A minibinder against the ribonuclease VapC

A protein surface that mixes hydrocarbon side chains with exposed backbone poses a double problem. A partner must cover the nonpolar parts closely while replacing the hydrogen bonds that the polar parts made with water. The site considered here, where helices, strands and loops meet on the ribonuclease VapC of Ereboglobus luteus, was such a surface. All structures and binding outcomes below were computed, and none came from an assay.

Target sequence: MIQIDRASRPRSWRRLNATSRRRANTPTNRQSPNGSEPMNGIILDTSVVIAAEKGKLDLNGLLGRQQPCPIAIAAITLSELLHGVERADTTARGKARAAWLESFRATVTIIDFDEGCARVHAKLWAKLEAAGERIGAHDMLIAATALTHNMRVATCNAGEFKRVANLKVITP

Starting sequence of the 69-residue binder: QKLKDLKMSPTQRKQIDKLIKEIKDLIKEGKDSEEMIEVLKEYKKHGNESAYAFYFINKLKEILEKYAN

The predicted pose of the binder on its target:
Amino acid sequence: MIQIDRASRPRSWRRLNATSRRRANTPTNRQSPNGSEPMNGIILDTSVVIAAEKGKLDLNGLLGRQQPCPIAIAAITLSELLHGVERADTTARGKARAAWLESFRATVTIIDFDEGCARVHAKLWAKLEAAGERIGAHDMLIAATALTHNMRVATCNAGEFKRVANLKVITP
Amino acid sequence: QKLKDLKMSPTQRKQIDKLIKEIKDLIKEGKDSEEMIEVLKEYKKHGNESAYAFYFINKLKEILEKYAN
Repeated sequence: MIQIDRASRPRSWRRLNATSRRRANTPTNRQSPNGSEPMNGIILDTSVVIAAEKGKLDLNGLLGRQQPCPIAIAAITLSELLHGVERADTTARGKARAAWLESFRATVTIIDFDEGCARVHAKLWAKLEAAGERIGAHDMLIAATALTHNMRVATCNAGEFKRVANLKVITP
Repeated sequence: QKLKDLKMSPTQRKQIDKLIKEIKDLIKEGKDSEEMIEVLKEYKKHGNESAYAFYFINKLKEILEKYAN
């Protein structure tokens, strides 16, 4: 009914501010680092999962330098992966993607987008608007999920996630 | 909702138990390494937590690939 984040809000609305990009807003990553506890786990964004599925990403290289930690995906990432199954252009490709996805889903934790995530998301969205920064709608849901659970984001496309204050980003 | 309260699924448990058995078999054959001992020690700390399952499945597979030859 209401289509607030439809294509009328595409990434082109992002204002790719070349003049301030390297400014590296020393973003307010004044997250409350607790020196007595290590950083929590890692959310794998959709780009990382797809790259791993295609054999183009060495997850062991990414994870092997980490202390044991939780590894999860956000619920919206599952939606994007399932969308890839549904849009496959042949039945054989759809079945192969579905089989891979089911094997992956069986071992990874999926974090629901619950009320806590929604409250964090609303604050993030308002803060980005006030700063004149935009990230994709789905990436914002992933970032909010990560912030809610004090997790880092692993992504092949770090540029948007680095606009999120207090979010640690890992690139493969 | 707290990630530490999510329990391992039967599928996660079955995969990890198989991999741990393979590691233990290598140790019985005298092929142990510091990596094997350390991963088993770390797993004991987190072995019921679903959110750690993916880390350990991948770490155990990596170790087995190194030492299975």

The binder presented mainly its third helix, with further contacts from its other helices and its N-terminal loop. Each trial made several swaps in the baseline, the best design up to that point, so no swap was tested alone. Swapped residues always belong to the binder.

Trial 1 changed Gln15 to Asn, Tyr52 to Ile, Tyr55 to Ala and Ile57 to Val. Tyr52 had covered the target's Pro68, Cys69 and Pro70, while Tyr55 lay against its Gln67 and Pro68 and hydrogen-bonded to its Gln66 backbone. Ile57 had rested on target Thr107, which Gln15 only grazed. Given these swaps, the variant was expected to fall far short of the baseline in binding. No reliable pose emerged. Aromatic rings stack well on proline, and removing both probably uncovered that loop.

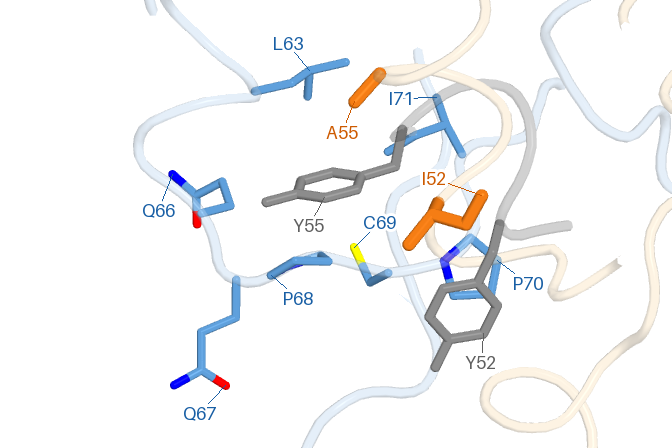
Tyr55 to Ala and Tyr52 to Ile beside target Gln66 to Ile71, with old side chains gray, new ones orange and target residues blue. Dashes in these pictures mark polar contacts in a single prediction; a bond that most other predictions lack is treated as absent in the text.

Trial 2 changed Thr11 to Ser, Ser50 to Gly, Phe56 to Gln and Ile57 to Val. On the target, Thr11 had brushed Ala106, the Ser50 backbone had bonded to Thr109, Phe56 had touched Pro68, and Ile57 had met Thr107. Predicted recognition was much poorer, again without a settled pose. Trimming nonpolar side chains on the binding helix may have loosened it.

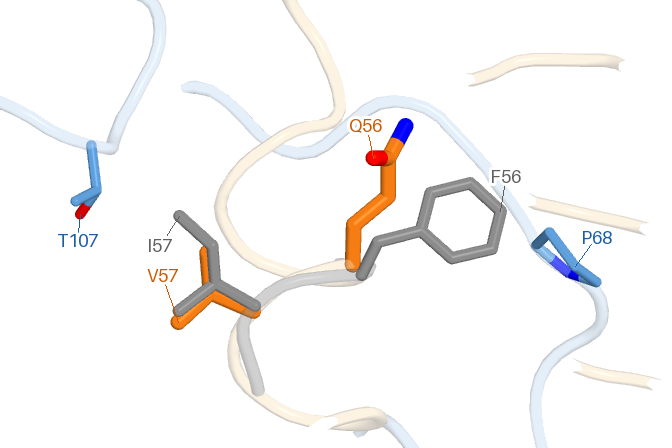
Ile57 to Val and Phe56 to Gln, overlaid on the baseline pose near target Pro68 and Thr107.

Trial 3 changed Glu42 to Lys, Phe54 to Ile and Tyr55 to Phe. Glu42 and Tyr55 had adjoined target Pro68, and Phe54 had filled a pocket formed by target Leu59, Leu63, Ile71, Phe104, Thr107 and Val108. The swaps were predicted to leave a far poorer binder, which could not be placed with confidence. Isoleucine, branched near the backbone, may have fitted the pocket badly, and Phe55 had no side-chain hydrogen-bond donor.

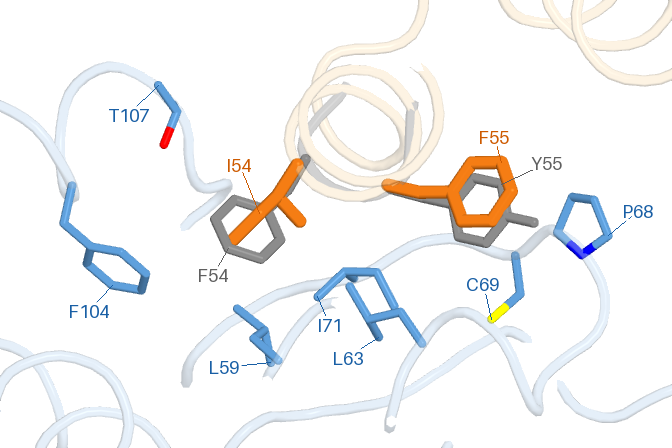
Phe54 to Ile and Tyr55 to Phe among target Leu59, Leu63, Pro68, Ile71 and Phe104.

Trial 4 changed Leu3 to Tyr, Leu6 to Ile and the pocket residue Phe54 to Tyr. Leu3 had lain on target Ile111 and Met151, and Leu6 had skimmed target Thr109. With these in place, the binder appeared in the model to underperform the baseline. Tyr3 spread onto target Pro70 and His149. Tyr54 bonded to target Asn60 but lost target Phe104, and Tyr55 lost its bond to the Gln66 backbone. A hydroxyl probably suited the oily pocket poorly.

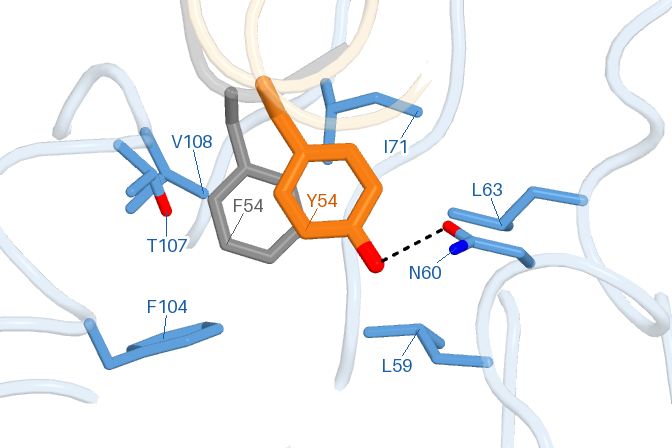
Phe54 to Tyr among target Leu59, Asn60, Leu63, Ile71 and Phe104.

Trial 5 changed Leu3 to Trp, Gln12 to Arg, Phe54 to Tyr and Tyr55 to Phe. Besides the contacts already described, this put at stake a bond from Gln12 to the target's Thr107 backbone. The variant was expected to bind far less well than the baseline. The pose shifted, and although Trp3 and Phe55 touched more of the target, neither Arg12 nor Phe55 kept its predecessor's hydrogen bond. Broader packing apparently did not repay those losses.

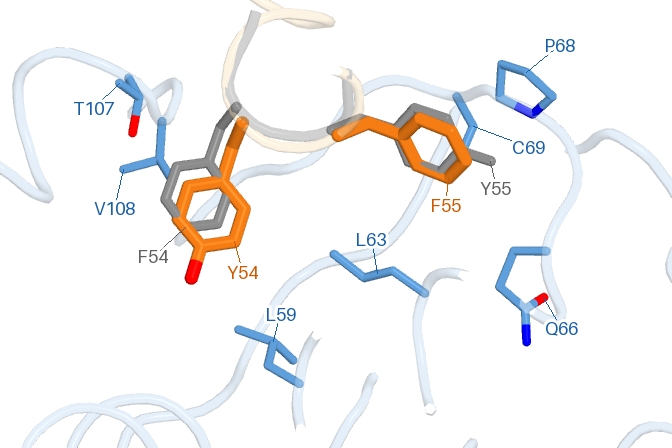
Phe54 to Tyr and Tyr55 to Phe near target Leu59, Leu63, Gln66, Pro68 and Thr107.

Trial 6 changed Asp17 to Glu, Lys24 to Glu and Tyr55 to Trp. Only Tyr55 had made steady contact, along target Gln66 to Pro68. Predicted recognition was better, and this variant became the baseline. In an adjusted pose, Trp55 bonded to the backbone at target Leu63 and Gln66 and reached target Ile71, while the binder's Lys59 found the backbone of target Gly64. Indole combines a broad face with an NH donor, which plausibly suited this loop, though the glutamates may also have contributed.

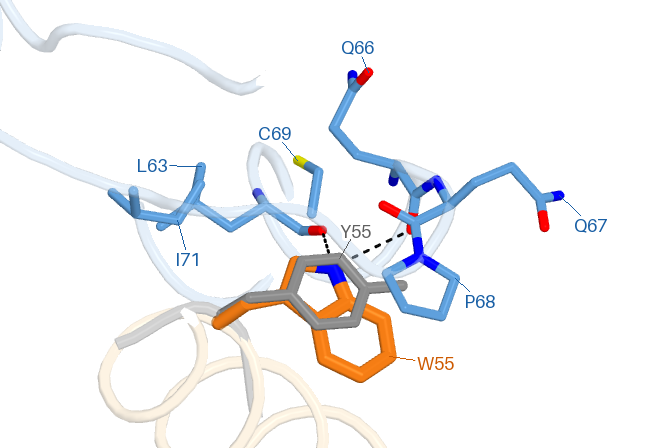
Tyr55 to Trp against target Leu63, Gln66, Gln67, Pro68 and Ile71.

Trial 7 changed Gln1 to Leu, Leu6 to Pro, Glu22 to Leu and Ile57 to Thr. Gln1 had grazed target Asp114 and His149, Leu6 and Ile57 had been at target Thr109 and Thr107, and Glu22 had no steady partner. The result was predicted to be a much poorer binder, lacking a dependable pose. Proline may have bent the N-terminal loop, and threonine offered less hydrocarbon than Ile57.

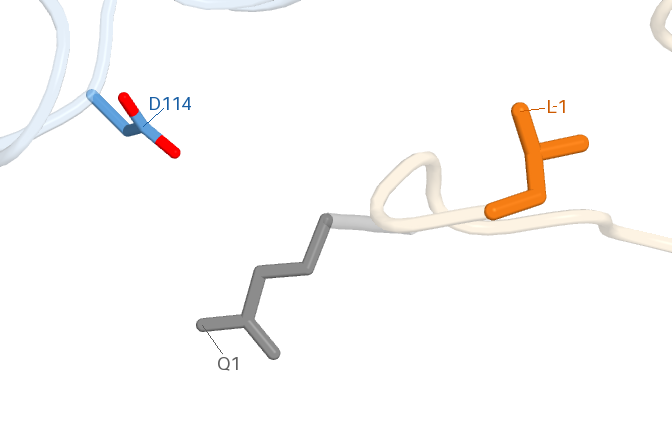
Gln1 to Leu, overlaid on the baseline pose near target Asp114.

Trial 8 changed Leu3 to Ile, Lys21 to Asp, Lys41 to Glu and Asn58 to Ala. Leu3 had touched target Ile111 and Met151, Asn58 had touched target Asn60 and Leu63, and the lysines had no lasting contact. The variant appeared in the model to outbind the baseline and replaced it. Ile3 kept only Ile111, Ala58 kept both partners, and the binder's Glu62 settled on target Gly64. Alanine favors helices and may have allowed a closer approach, while added negative charge may have suited the target's arginine-rich N-terminal region.

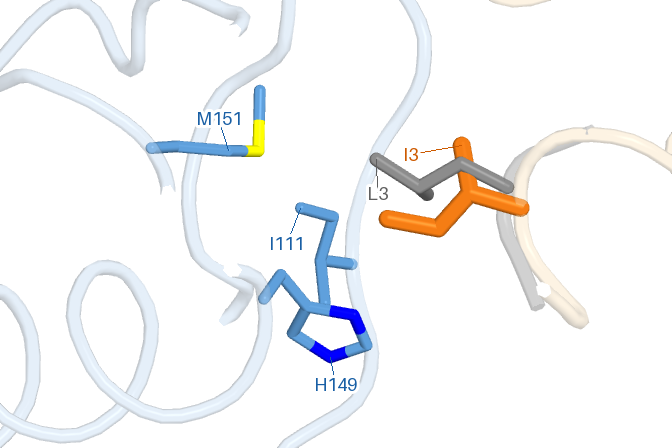
Leu3 to Ile near target Ile111, His149 and Met151.

Trial 9 changed Glu34 to Asp, Leu40 to Ile and Glu42 to Asp. Leu40 had touched target Trp13 and Glu42 target Pro68, while Glu34 had no regular partner. The variant was expected to roughly equal the baseline in binding and was not kept. Both contacts survived, and Ile40 added target Leu16. These conservative swaps probably changed too little chemistry to matter.

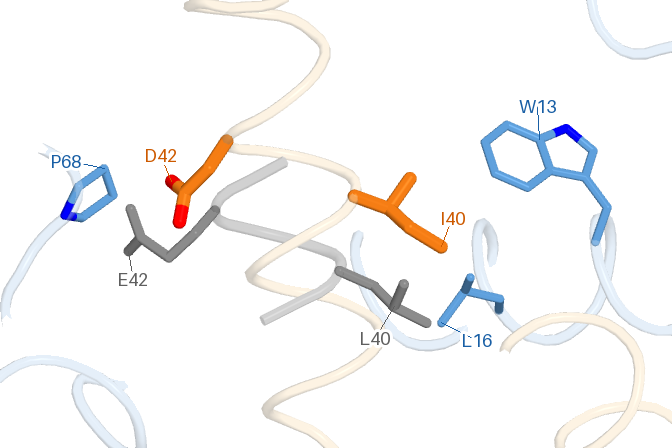
Leu40 to Ile and Glu42 to Asp with target Trp13, Leu16 and Pro68.

Trial 10 changed Leu6 to Ile, Glu17 to Asp and Glu24 to Asp. Leu6 had been marginally in touch with target Thr109, Glu24 with target Trp13 and Arg14, and Glu17 with nothing steadily. Predicted recognition was poorer. Asp24 gained a bond to the target's Trp13 backbone, but the binder's Glu62 left target Gly64. Aspartate supports helices less well than glutamate, which may have unsettled the binder's first helix.

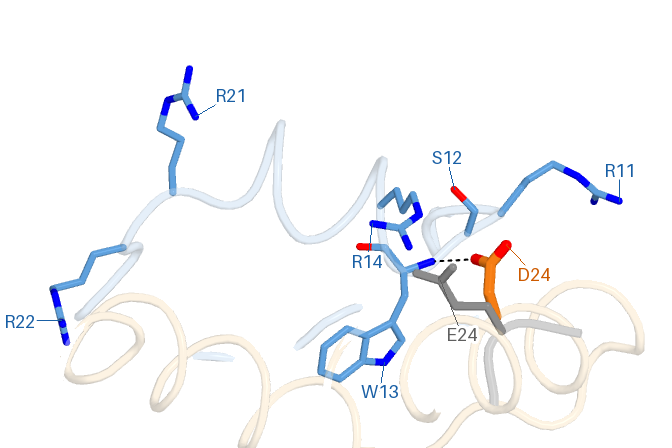
Glu24 to Asp near target Ser12, Trp13, Arg14 and Arg21.

Trial 11 changed Ile3 to Lys, Glu17 to Met and Tyr43 to His. Of these, only Ile3 had held the target, at Ile111. The swaps were predicted to leave a far poorer binder, and no convincing pose was found. A charge was probably unwelcome on that nonpolar patch, and Tyr43 may have supported the binder's own fold.

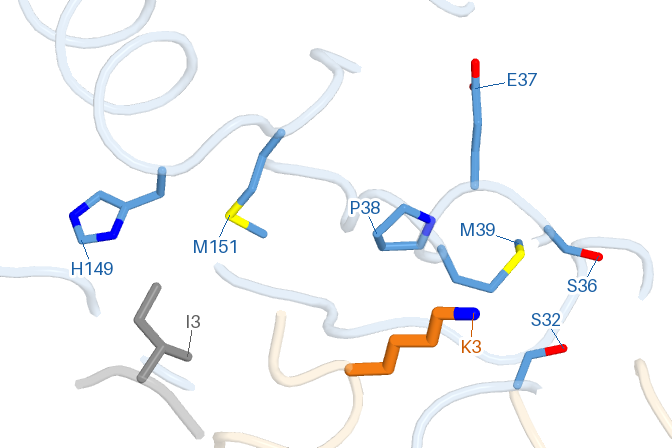
Ile3 to Lys, overlaid on the baseline pose near target Met39, His149 and Met151.

Trial 12 changed Asn48 to Gly, Ser50 to Ala and Phe54 to Leu. Asn48 had been free of the target, Ser50 had just reached its Thr109, and Phe54 had occupied its pocket. The variant appeared in the model to match the baseline, which stayed. Leu54 kept target Leu63, Ile71, Thr107 and Val108 but lost Leu59 and Phe104, and the Ala50 backbone bonded to Thr109. The pocket thus seemed to accept a smaller nonpolar residue of suitable shape.

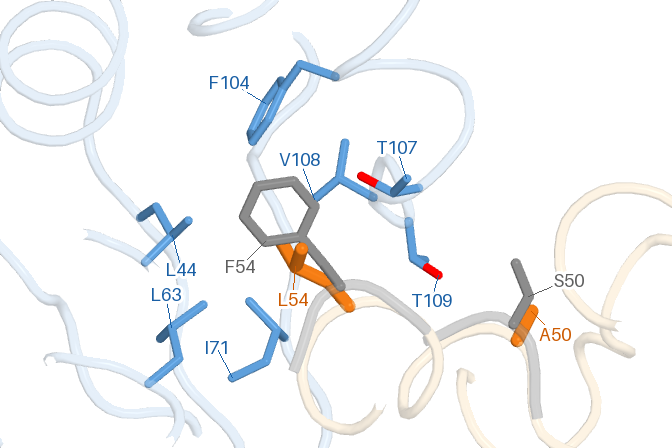
Phe54 to Leu and Ser50 to Ala near target Leu63, Ile71, Phe104 and Thr109.

Trial 13 changed Tyr43 to Thr, Ala58 to Tyr and Glu62 to His. Ala58 had faced target Asn60 and Leu63, Glu62 had faced target Gly64, and Tyr43 had no steady partner. The variant was expected to fall well short of the baseline in binding. Tyr58 made new bonds along target Asp58 to Asn60 and His62 moved to Asn60, but Trp55 lost its bond to target Gln66. The bulky ring may have levered the helix out of position.

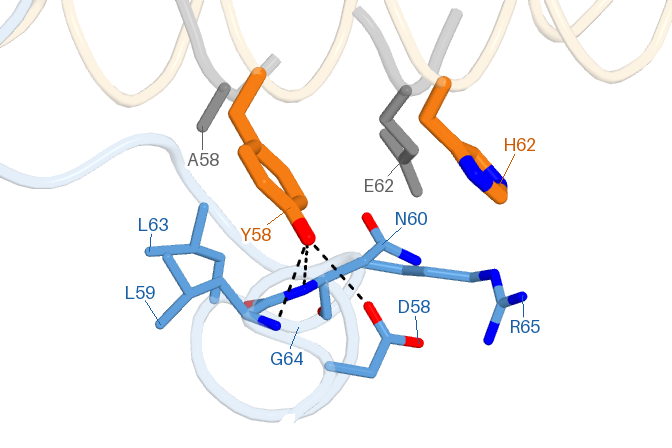
Ala58 to Tyr and Glu62 to His along target Asp58 to Arg65.

Trial 14 changed Arg13 to Leu, Glu17 to Asp, Lys28 to Glu and Glu38 to Ile, none of which had touched the target steadily. Predicted recognition was poorer, even though Asp17 formed a salt bridge with target Arg9. The contacts did not explain the decline, although Asp17 had also accompanied the loss in trial 10.

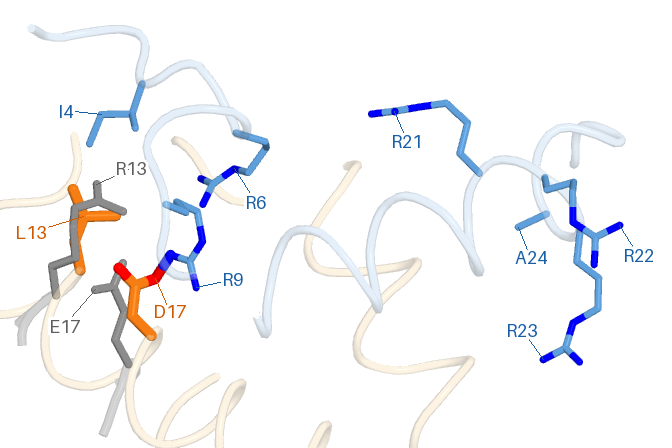
Glu17 to Asp and Arg13 to Leu near target Arg6, Arg9 and Arg21.

Trial 15 changed Tyr43 to Gln, Ala53 to Leu, Ala58 to Tyr and Lys61 to His. Ala53 had grazed target Thr107, Ala58 and Lys61 had shared target Asn60, and Tyr43 had stood clear. The swaps were predicted to leave a much poorer binder, with no credible pose. Enlarging both alanines probably crowded the helix face, although losing Tyr43 again could also have been responsible.

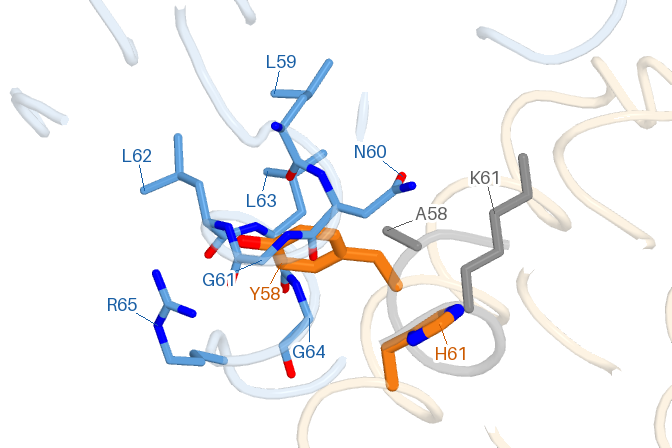
Ala58 to Tyr and Lys61 to His, overlaid on the baseline pose along target Leu59 to Arg65.

Trial 16 changed Ile3 to Tyr, Thr11 to Gln, Glu42 to Tyr and Ala51 to Met. On the target, these had met Ile111, Ala106 (faintly), Pro68 and Pro70 respectively, and Ala51 had also bonded backbone to backbone with Ile71. The variant appeared in the model to bind about as well as the baseline and was set aside. Tyr3 added a bond to the target's Asp112 backbone, and Met51 kept the Ile71 bond while reaching target Thr109. These positions seemingly had room for bulk but gained little from it.

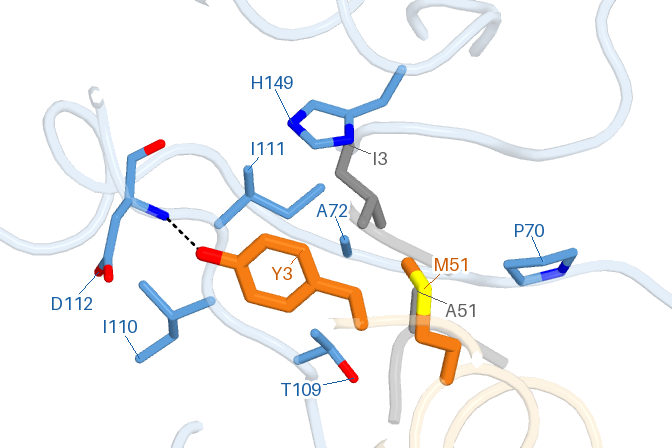
Ala51 to Met and Ile3 to Tyr near target Pro70, Thr109, Ile111, Asp112 and His149.

Trial 17 changed Lys4 to Asp, Asp5 to Lys, Ser50 to Gly and Lys61 to Arg. Ser50 had brushed target Thr109 and Lys61 had lain on target Asn60, while the others had no steady partners. The variant was expected to surpass the baseline in binding and was kept. Gly50 and Arg61 retained the same contacts, and in a shifted pose the binder's Gln1 reached target Ile111. Exchanging the charges may have repositioned the N-terminal loop. Gly50 had also appeared in trial 2, so it was probably not the sole cause of that loss.

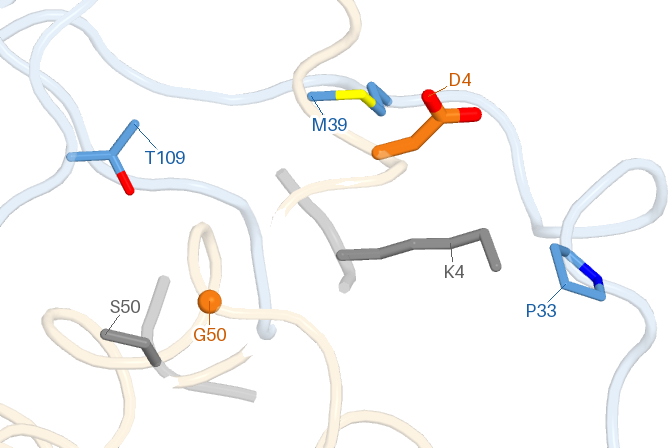
Lys4 to Asp and Ser50 to Gly near target Pro33, Met39 and Thr109.

The best design carried the swaps of trials 6, 8 and 17. It was predicted to bind far better than the starting design, through a confidently modelled interface.

Final sequence: QKIDKLKMSPTQRKQIEKLIDEIEDLIKEGKDSEEMIEVLEEYKKHGNEGAYAFWFIAKLREILEKYAN

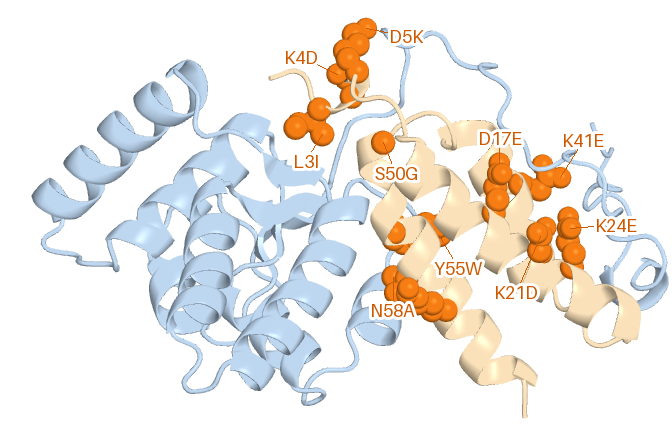
The final complex, with the target pale blue, the binder pale orange and side chains that differ from the start as orange spheres.

The predictions favored a binder anchored by its third helix. Position 54 called for a nonpolar side chain in the pocket around target Leu63 and Ile71, with Phe retained and Leu tolerated. Position 55 did best with Trp, whose ring and donor served the target's Leu63 to Pro68 stretch. Tyr52 covered the target's prolines, Ala51 bonded to its Ile71 backbone, Ile57 and Gln12 held its Thr107, and a small residue suited position 58. At the edges, the models favored nonpolar Ile3 on target Ile111, Gln1 along the neighboring backbone, and Glu24 paired with target Arg21.

The predictions disfavored variants with Tyr or Ile at 54, no donor at 55, a smaller residue at 57, Tyr at 58, Lys at 3 or a replacement for Tyr43, though each came with other swaps. Extra peripheral contacts did not by themselves improve predicted binding, especially when the central hydrogen bonds to the target's backbone were lost.